# Mutating a minibinder against an Actinomycetes DUF4145 protein

The target is a DUF4145 domain-containing protein from Actinomycetes.

Target sequence: MLFNREIFERLAGPFNDWPIVLCPECAAIALEPDIKEFESYASISARGMLDSDLKEGYFYGELKCPRLSCGNRYVVTGSWSIEWGPASIQGTEDDPYLRGYLVTHILPPLPLMKLPEAVPPQLRAIIESASATLFSDTSATANRIRSAIDCMLTHKKIARFSRNSRRPLTTHRRIEIFEEKNASAAKQLMAMKWIGNVGSHEVEQLPFSWLLDGIEHFSRAIELIYDPHEKMLAARAEKINKRGRRLRPTEKNLLR

Starting binder sequence: MADHLTPLEELKVALFIARYLRRRRDADGPDEAFQAHLMKKYKITEEELQEYTEATKAAMRAQ

Backbone model:
Amino acid sequence: MLFNREIFERLAGPFNDWPIVLCPECAAIALEPDIKEFESYASISARGMLDSDLKEGYFYGELKCPRLSCGNRYVVTGSWSIEWGPASIQGTEDDPYLRGYLVTHILPPLPLMKLPEAVPPQLRAIIESASATLFSDTSATANRIRSAIDCMLTHKKIARFSRNSRRPLTTHRRIEIFEEKNASAAKQLMAMKWIGNVGSHEVEQLPFSWLLDGIEHFSRAIELIYDPHEKMLAARAEKINKRGRRLRPTEKNLLR
Amino acid sequence: MADHLTPLEELKVALFIARYLRRRRDADGPDEAFQAHLMKKYKITEEELQEYTEATKAAMRAQ
Repeated sequence: MLFNREIFERLAGPFNDWPIVLCPECAAIALEPDIKEFESYASISARGMLDSDLKEGYFYGELKCPRLSCGNRYVVTGSWSIEWGPASIQGTEDDPYLRGYLVTHILPPLPLMKLPEAVPPQLRAIIESASATLFSDTSATANRIRSAIDCMLTHKKIARFSRNSRRPLTTHRRIEIFEEKNASAAKQLMAMKWIGNVGSHEVEQLPFSWLLDGIEHFSRAIELIYDPHEKMLAARAEKINKRGRRLRPTEKNLLR
Repeated sequence: MADHLTPLEELKVALFIARYLRRRRDADGPDEAFQAHLMKKYKITEEELQEYTEATKAAMRAQ
């Protein structure tokens, strides 16, 4: 699986304690947060009128790999507000309130998924940039992934324009055409396309969990199209199916 | 609506609900922990909390 959904679910928040996230570069140790916080001007100005449990603010800082040989780091920003904890539900504890952190930006963006080397540079760049708005604007992220789908379809020689009218073909139509080349991948791309359409037509933002569902489907399409193992399996299956009843045990090297 | 709440308390309930709805990542409604917190804090029933929630949603849509 190219996409590790759990990391993004943990970082999305709201969370009370910084989640454990392995360094994307070395994968050997968790990133360490070094975060500064401040209350918003609006929250400070309202202190005399509103209770302390309506406080809110912002944070900024970095996530850094503590391995000296790695040293990878990310700038992170977001907001916090007062939330309730287990003590607040019971109503009997000294500190019933916790801060809930929401990450909005991470720079450079966390790798959205592990990309096979066969992914062309333009497509790679679009996919890598989609992570930049992952936490701040789910609909924008989905639109960036739609652009990645169109880029991929162009790389696979699927027409961008109707031959007769010179009008741009819809992504939907281009995926339908691509289905003749790779039905399994086309199914995955169509699922992402429909999820992205929800974000384009709604007044509210595309739900984060739905975006992650779409990214799982998109990442599966990437595997089916660009992963060397998937290509080997597809080629082997094609050889087997082309032989059919003519397949003989003496052709052992054919199935390698 | 709860008879025992002052106008300021009603405003605070609405502000809690509005902030919660703005900060959630998914379209789900208020969870049990949030509901329990407000019901306990303001001594209101589940029905009363639901009334405040619907009024707050309506106010947010009107903006």

All structures and effects on binding described here are computed by a model that predicts the complex and assesses its interface; none is measured.

## Step 1: D26H

D26H, in a binder loop, has a negative predicted effect. The original aspartate hydrogen-bonds to the backbone of target F208 and S209, and also to the side chain of S209, against which it rests. With histidine there, the model cannot place the binder reliably, so the new contacts are unknown. A small carboxylate is well suited to accepting hydrogen bonds from backbone amides and a serine hydroxyl, and a bulkier, mostly neutral ring probably cannot do the same. The starting design remains the incumbent.

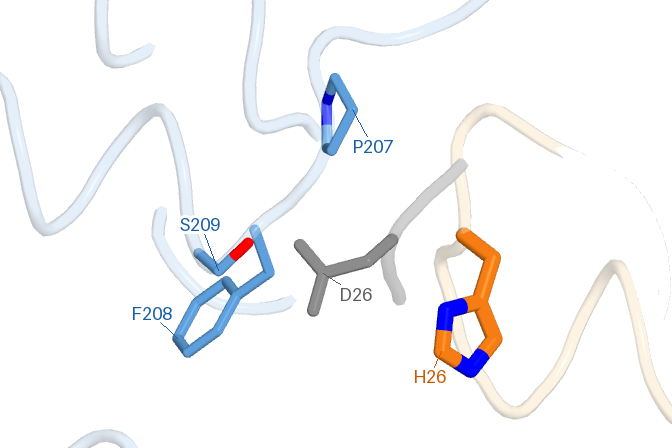
Binder mutation D26H, with the old side chain in gray, the new one in orange and target P207, F208 and S209 in blue. Dashes in these pictures mark polar contacts in a single prediction; a bond that most other predictions lack is treated as absent in the text.

## Step 2: R19E

Reversing a charge on the binder's first helix with R19E gives a far poorer predicted binder. In the incumbent, R19 lies against target L54 and S81 and hydrogen-bonds to the backbone of target D53, L54, K55 and I82, linking two separate stretches of the chain. The variant yields no dependable bound structure. Glutamate cannot donate hydrogen bonds to backbone carbonyls, and it would bring negative charge near target D53 and E56. Either could contribute to the loss, and R19 stays.

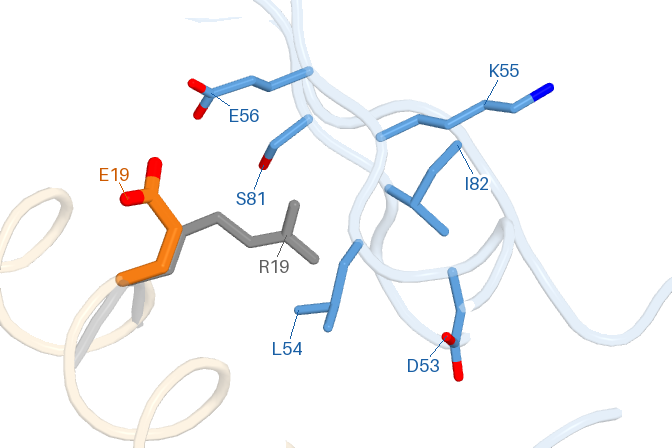
R19E, with the variant laid onto the earlier design's pose, beside target D53, L54, K55, E56, S81 and I82.

## Step 3: F16Y

The predicted effect of F16Y, on the first helix, is roughly neutral. Binder F16 sits against target D53 and L54. Tyrosine keeps those contacts and adds a hydrogen bond to D53, while binder R23 comes into contact with target E83. The ring common to both residues may be what matters, with the new hydrogen bond only repaying the cost of taking the hydroxyl out of water. The mutation is not carried forward.

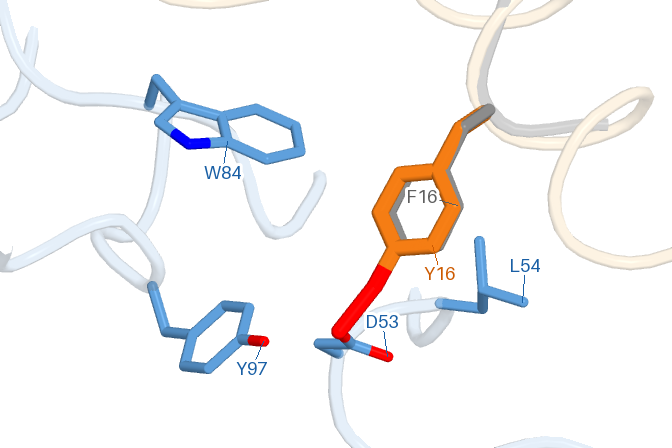
F16Y shown with target D53, L54, W84 and Y97.

## Step 4: R19G

R19G has a strongly negative predicted effect. Glycine removes the whole side chain that reaches the backbone of target D53, L54, K55 and I82, and the model no longer settles on a position for the binder. Because this mutation adds no negative charge, repulsion is unlikely to be the whole explanation for step 2. Losing the arginine's contacts would account for both results, although glycine may also weaken the helix. The incumbent is unchanged.

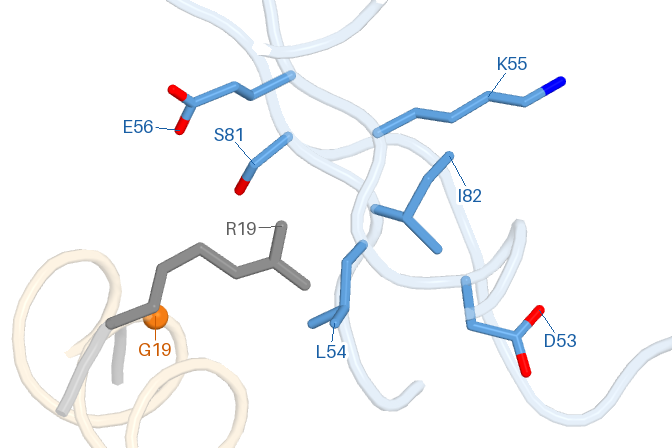
The site of R19G, among target D53, L54, K55, E56, S81 and I82.

## Step 5: R23Y

With R23Y, at the end of the first helix, the design is a poorer predicted binder. Binder R23 extends over a group of target strands, touching W80, S81 and L102 and forming hydrogen bonds with S79, S81 and the backbone of G100. The variant complex is too uncertain to show what tyrosine does. A rigid ring with one hydroxyl is plausibly a poor substitute for a flexible side chain that donates hydrogen bonds in several directions. R23 is retained.

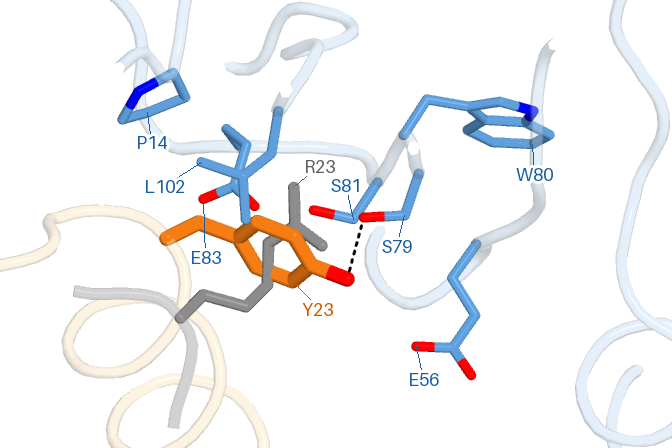
R23Y and its surroundings, including target S79, W80, S81, E83 and L102.

## Step 6: R25Q

The predicted effect of the loop mutation R25Q is negative. In the incumbent, R25 hydrogen-bonds to the backbone of target A12, V103 and F135 and lies against target A12, L102 and F208. Its own backbone also bonds to that of F208. No trustworthy placement emerges for the variant. Glutamine can donate hydrogen bonds, but it is shorter and uncharged, so it may fail to span the same backbone groups. The mutation is dropped.

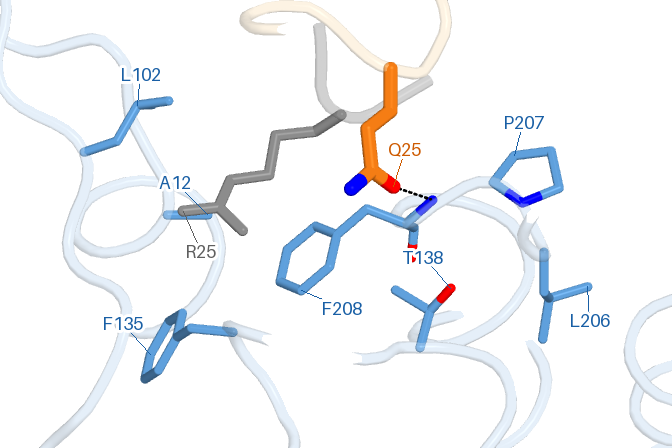
R25Q near target A12, L102, F135 and F208.

## Step 7: R25L

R25L also makes a poorer predicted binder, again without a reliable bound structure. Leucine might be expected to suit the nonpolar target residues L102 and F208, but its side chain cannot replace the arginine's hydrogen bonds to the target backbone. Taken with R25Q, this suggests that neither polarity nor hydrophobicity is enough here, and that arginine helps by combining a long aliphatic stem with a charged tip. The starting design is still the incumbent.

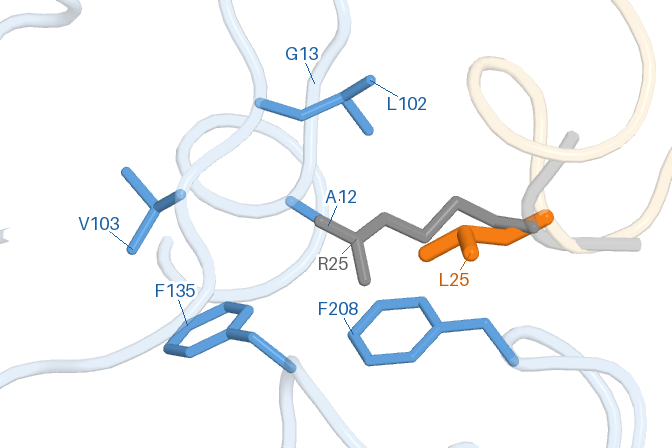
R25L with target A12, G13, L102, V103, F135 and F208.

## Step 8: K12N

K12N, on the first helix, has a positive predicted effect. Binder K12 touches target L50, D51 and L54 and forms a salt bridge with D51, whereas the asparagine in this prediction keeps only the contact with L54. Elsewhere, binder F16 now touches target D51, binder R24 touches target P14, and binder H37 hydrogen-bonds to target Y97.

The contacts at the mutated position do not explain the gain. One possibility is that a shorter side chain lets the rest of the binder settle more closely, outweighing the lost salt bridge. The K12N design becomes the incumbent.

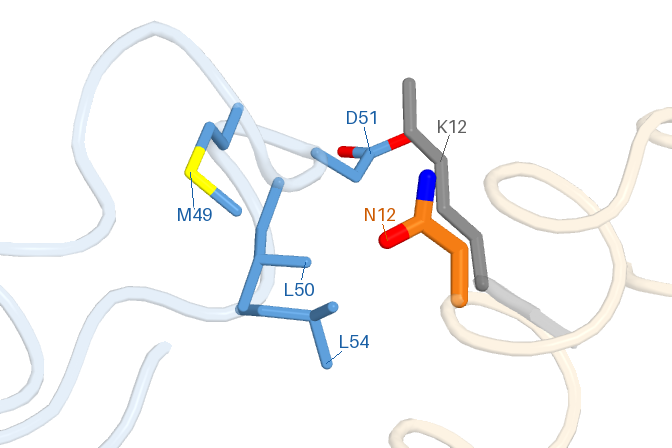
K12N next to target M49, L50, D51 and L54.

## Step 9: R24H

Adding the loop mutation R24H produces a better predicted binder. Binder R24 rests on target P14 and forms a salt bridge with target E83; histidine keeps the proline contact without the salt bridge. Binder A33 gains a contact with target G85, while binder L8 parts from target M49 and binder R25 loses its hydrogen bond and packing with target A12.

These mixed changes give no clear cause, though a compact aromatic ring may sit more comfortably on proline than a long, flexible arginine does. The incumbent now carries K12N and R24H.

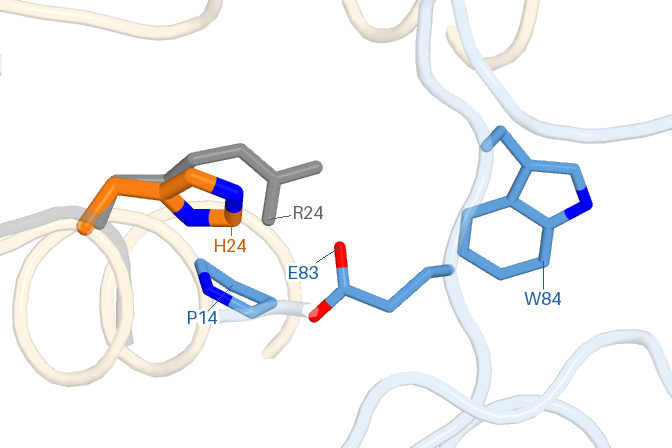
R24H alongside target P14, E83 and W84.

## Step 10: R23Y

On the incumbent carrying K12N and R24H, the predicted effect of R23Y is again negative. Here binder R23 hydrogen-bonds to the side chains of target S79 and S81 and the backbone of S79 and G100, and forms a salt bridge with target E83. Tyrosine still lies against target W80, S81 and L102, and it bonds to S79 and the backbone of W80. However, it gives up the salt bridge and the hydrogen bonds to S81 and G100.

Gains elsewhere, including a salt bridge from binder R22 to target E56, do not make up the difference. Since the packing largely survives, the arginine's polar network is probably what this site favors. R23 stays.

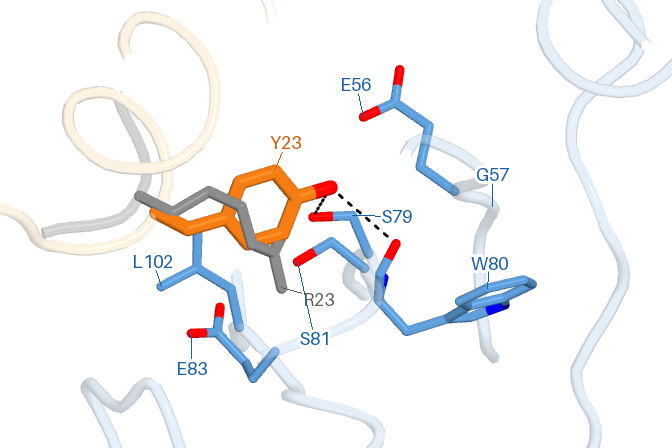
R23Y viewed with target E56, S79, W80, S81, E83 and L102.

## Step 11: R19Y

The R19Y variant is a much poorer predicted binder than the incumbent. Tyrosine touches target L54 and E56 but makes none of the arginine's hydrogen bonds to the backbone of target D53, L54, K55 and I82. An acidic residue, a minimal one and an aromatic one all cost heavily at this position, which points to a specific need for the guanidinium group among the target's backbone carbonyls. The incumbent keeps R19.

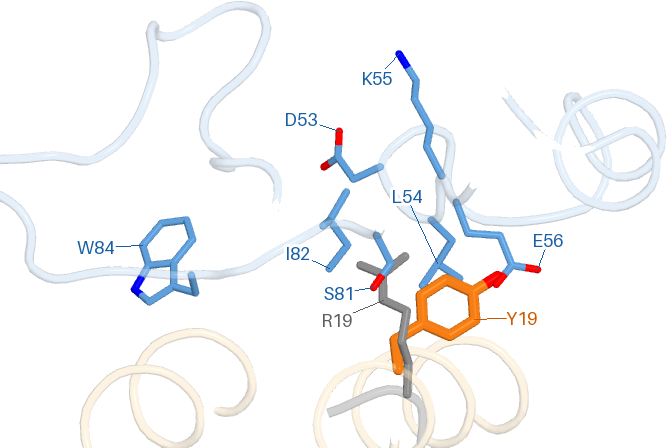
R19Y amid target D53, L54, K55, E56, S81, I82 and W84.

## Step 12: F16H

For F16H, the predicted effect is negative. In this incumbent, binder F16 is in contact with target D51, D53, L54 and W84. Histidine stays against D53 and L54 and hydrogen-bonds to D51, but no longer reaches W84. Binder L8 regains target M49, and binder A33 loses target G85. As with F16Y, an added hydrogen bond brings no net benefit, and the smaller, more polar ring probably covers the leucine and tryptophan less well. The mutation is set aside.

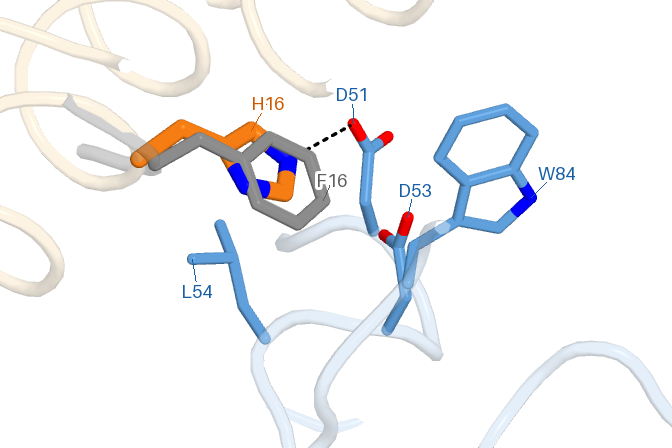
F16H beside target D51, D53, L54 and W84.

## Step 13: N12R

N12R returns a positive charge to binder position 12 and gives a poorer predicted binder. In the incumbent, N12 touches both D51 and L54 of the target. Arginine keeps L54 and hydrogen-bonds to the backbone of target M49, but makes no salt bridge with D51. Binder Y42 also loses its hydrogen bond to target D51, although binder H37 gains one to target D53. Both lysine and arginine fare worse than asparagine, so a compact side chain seems to matter more here than a charge complementary to D51. N12 is kept.

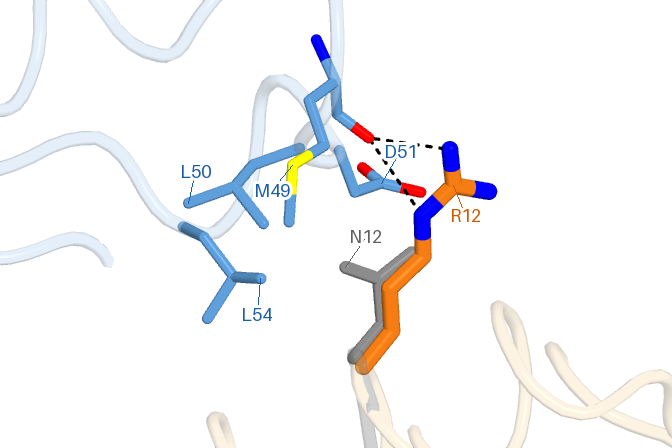
N12R shown with target M49, L50, D51 and L54.

## Step 14: D31S

D31S leaves predicted binding about the same. Neither aspartate nor serine makes a lasting contact with the target from this loop position. Binder H37 picks up a contact with target Y97, while binder A33 loses its contact with target G85. The result fits a side chain that contributes little to the interface, and the incumbent continues with D31.

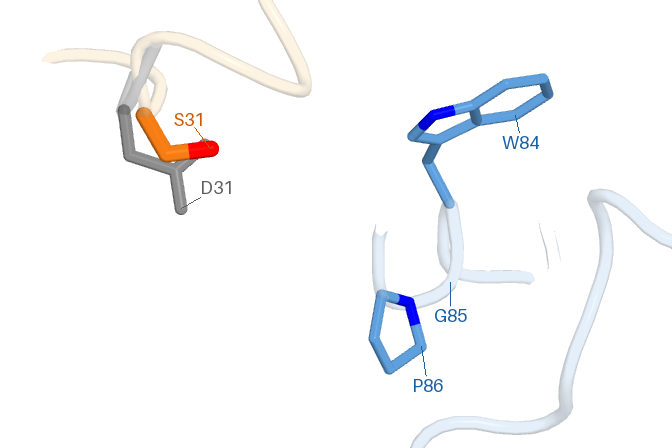
D31S with target W84, G85 and P86.

## Step 15: H37Y

The predicted effect of H37Y, on the binder's second helix, is positive. Histidine rests against target W84 and hydrogen-bonds to it. Tyrosine keeps the packing with W84, moves its hydrogen bond to target D53 and touches that residue too. The longer side chain appears to suit this mixed surface, offering a ring to the tryptophan and a hydroxyl to the aspartate. H37Y joins K12N and R24H in the incumbent.

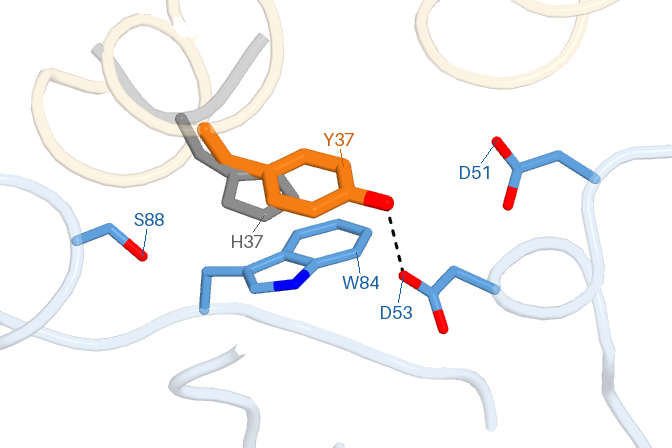
H37Y near target D51, D53, W84 and S88.

## Step 16: F16V

F16V turns the incumbent into a far poorer predicted binder. Valine still touches target L54 and W84 but loses the phenylalanine's contacts with target D51 and D53. Binder Y42 also loses its hydrogen bond to D51, and new packing and hydrogen bonding between binder Y37 and target Y97 do not compensate. With tyrosine tolerated, histidine worse and valine much worse, the position seems to need a large aromatic ring. Valine's low preference for helices may add to the cost. F16 is retained.

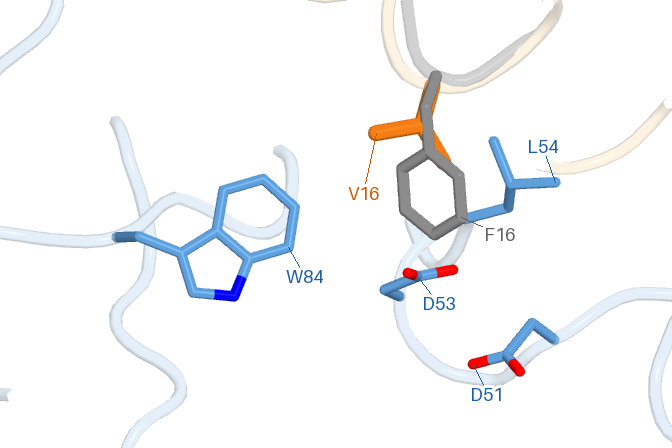
F16V among target D51, D53, L54 and W84.

## The final design

The best design overall carries K12N, R24H and H37Y. It is a far better predicted binder than the starting design, and its interface is modelled with confidence.

Final binder sequence: MADHLTPLEELNVALFIARYLRRHRDADGPDEAFQAYLMKKYKITEEELQEYTEATKAAMRAQ

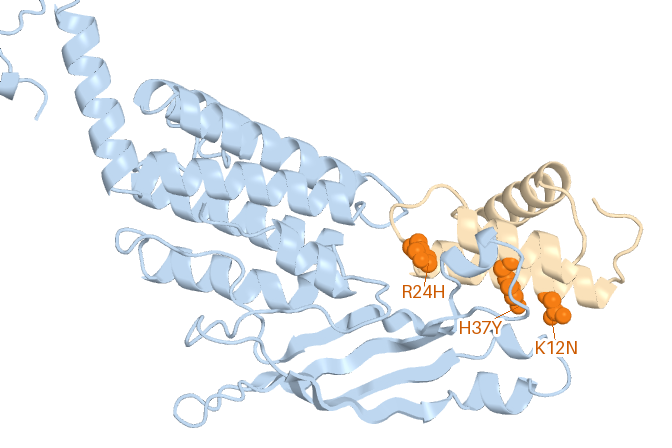
The final complex, with the target in pale blue, the binder in pale orange and the side chains that differ from the start as orange spheres.

## What this target wants from a binder

The predictions favor side chains that hydrogen-bond to the target's exposed backbone. The clearest case is binder R19, which links target D53, L54 and K55 to I82; every replacement tried carries a large predicted cost. Arginine is also preferred at binder position 23, over the target strand bearing S79 and S81, and at position 25, by target F135 and F208. Aspartate is preferred to histidine at binder position 26, beside target F208 and S209. The reasoning for positions 25 and 26 is less certain, because their variants give no reliable structures.

Around target D53, L54 and W84, the predictions favor large aromatic rings: phenylalanine or tyrosine at binder position 16, and tyrosine at 37. In the final model, binder F34 also lies against W84, binder K41 forms salt bridges with target D51 and D53, and binder E32, A33 and A36 meet target I89, though no mutation tests these positions.

At binder positions 12 and 24, the more compact asparagine and histidine are favored over long basic residues, even at the price of a salt bridge. The changes to avoid, by these predictions, are replacing the backbone-binding arginines or D26, shrinking the ring at position 16, and putting a long positive side chain at position 12 simply because an acidic target residue is nearby.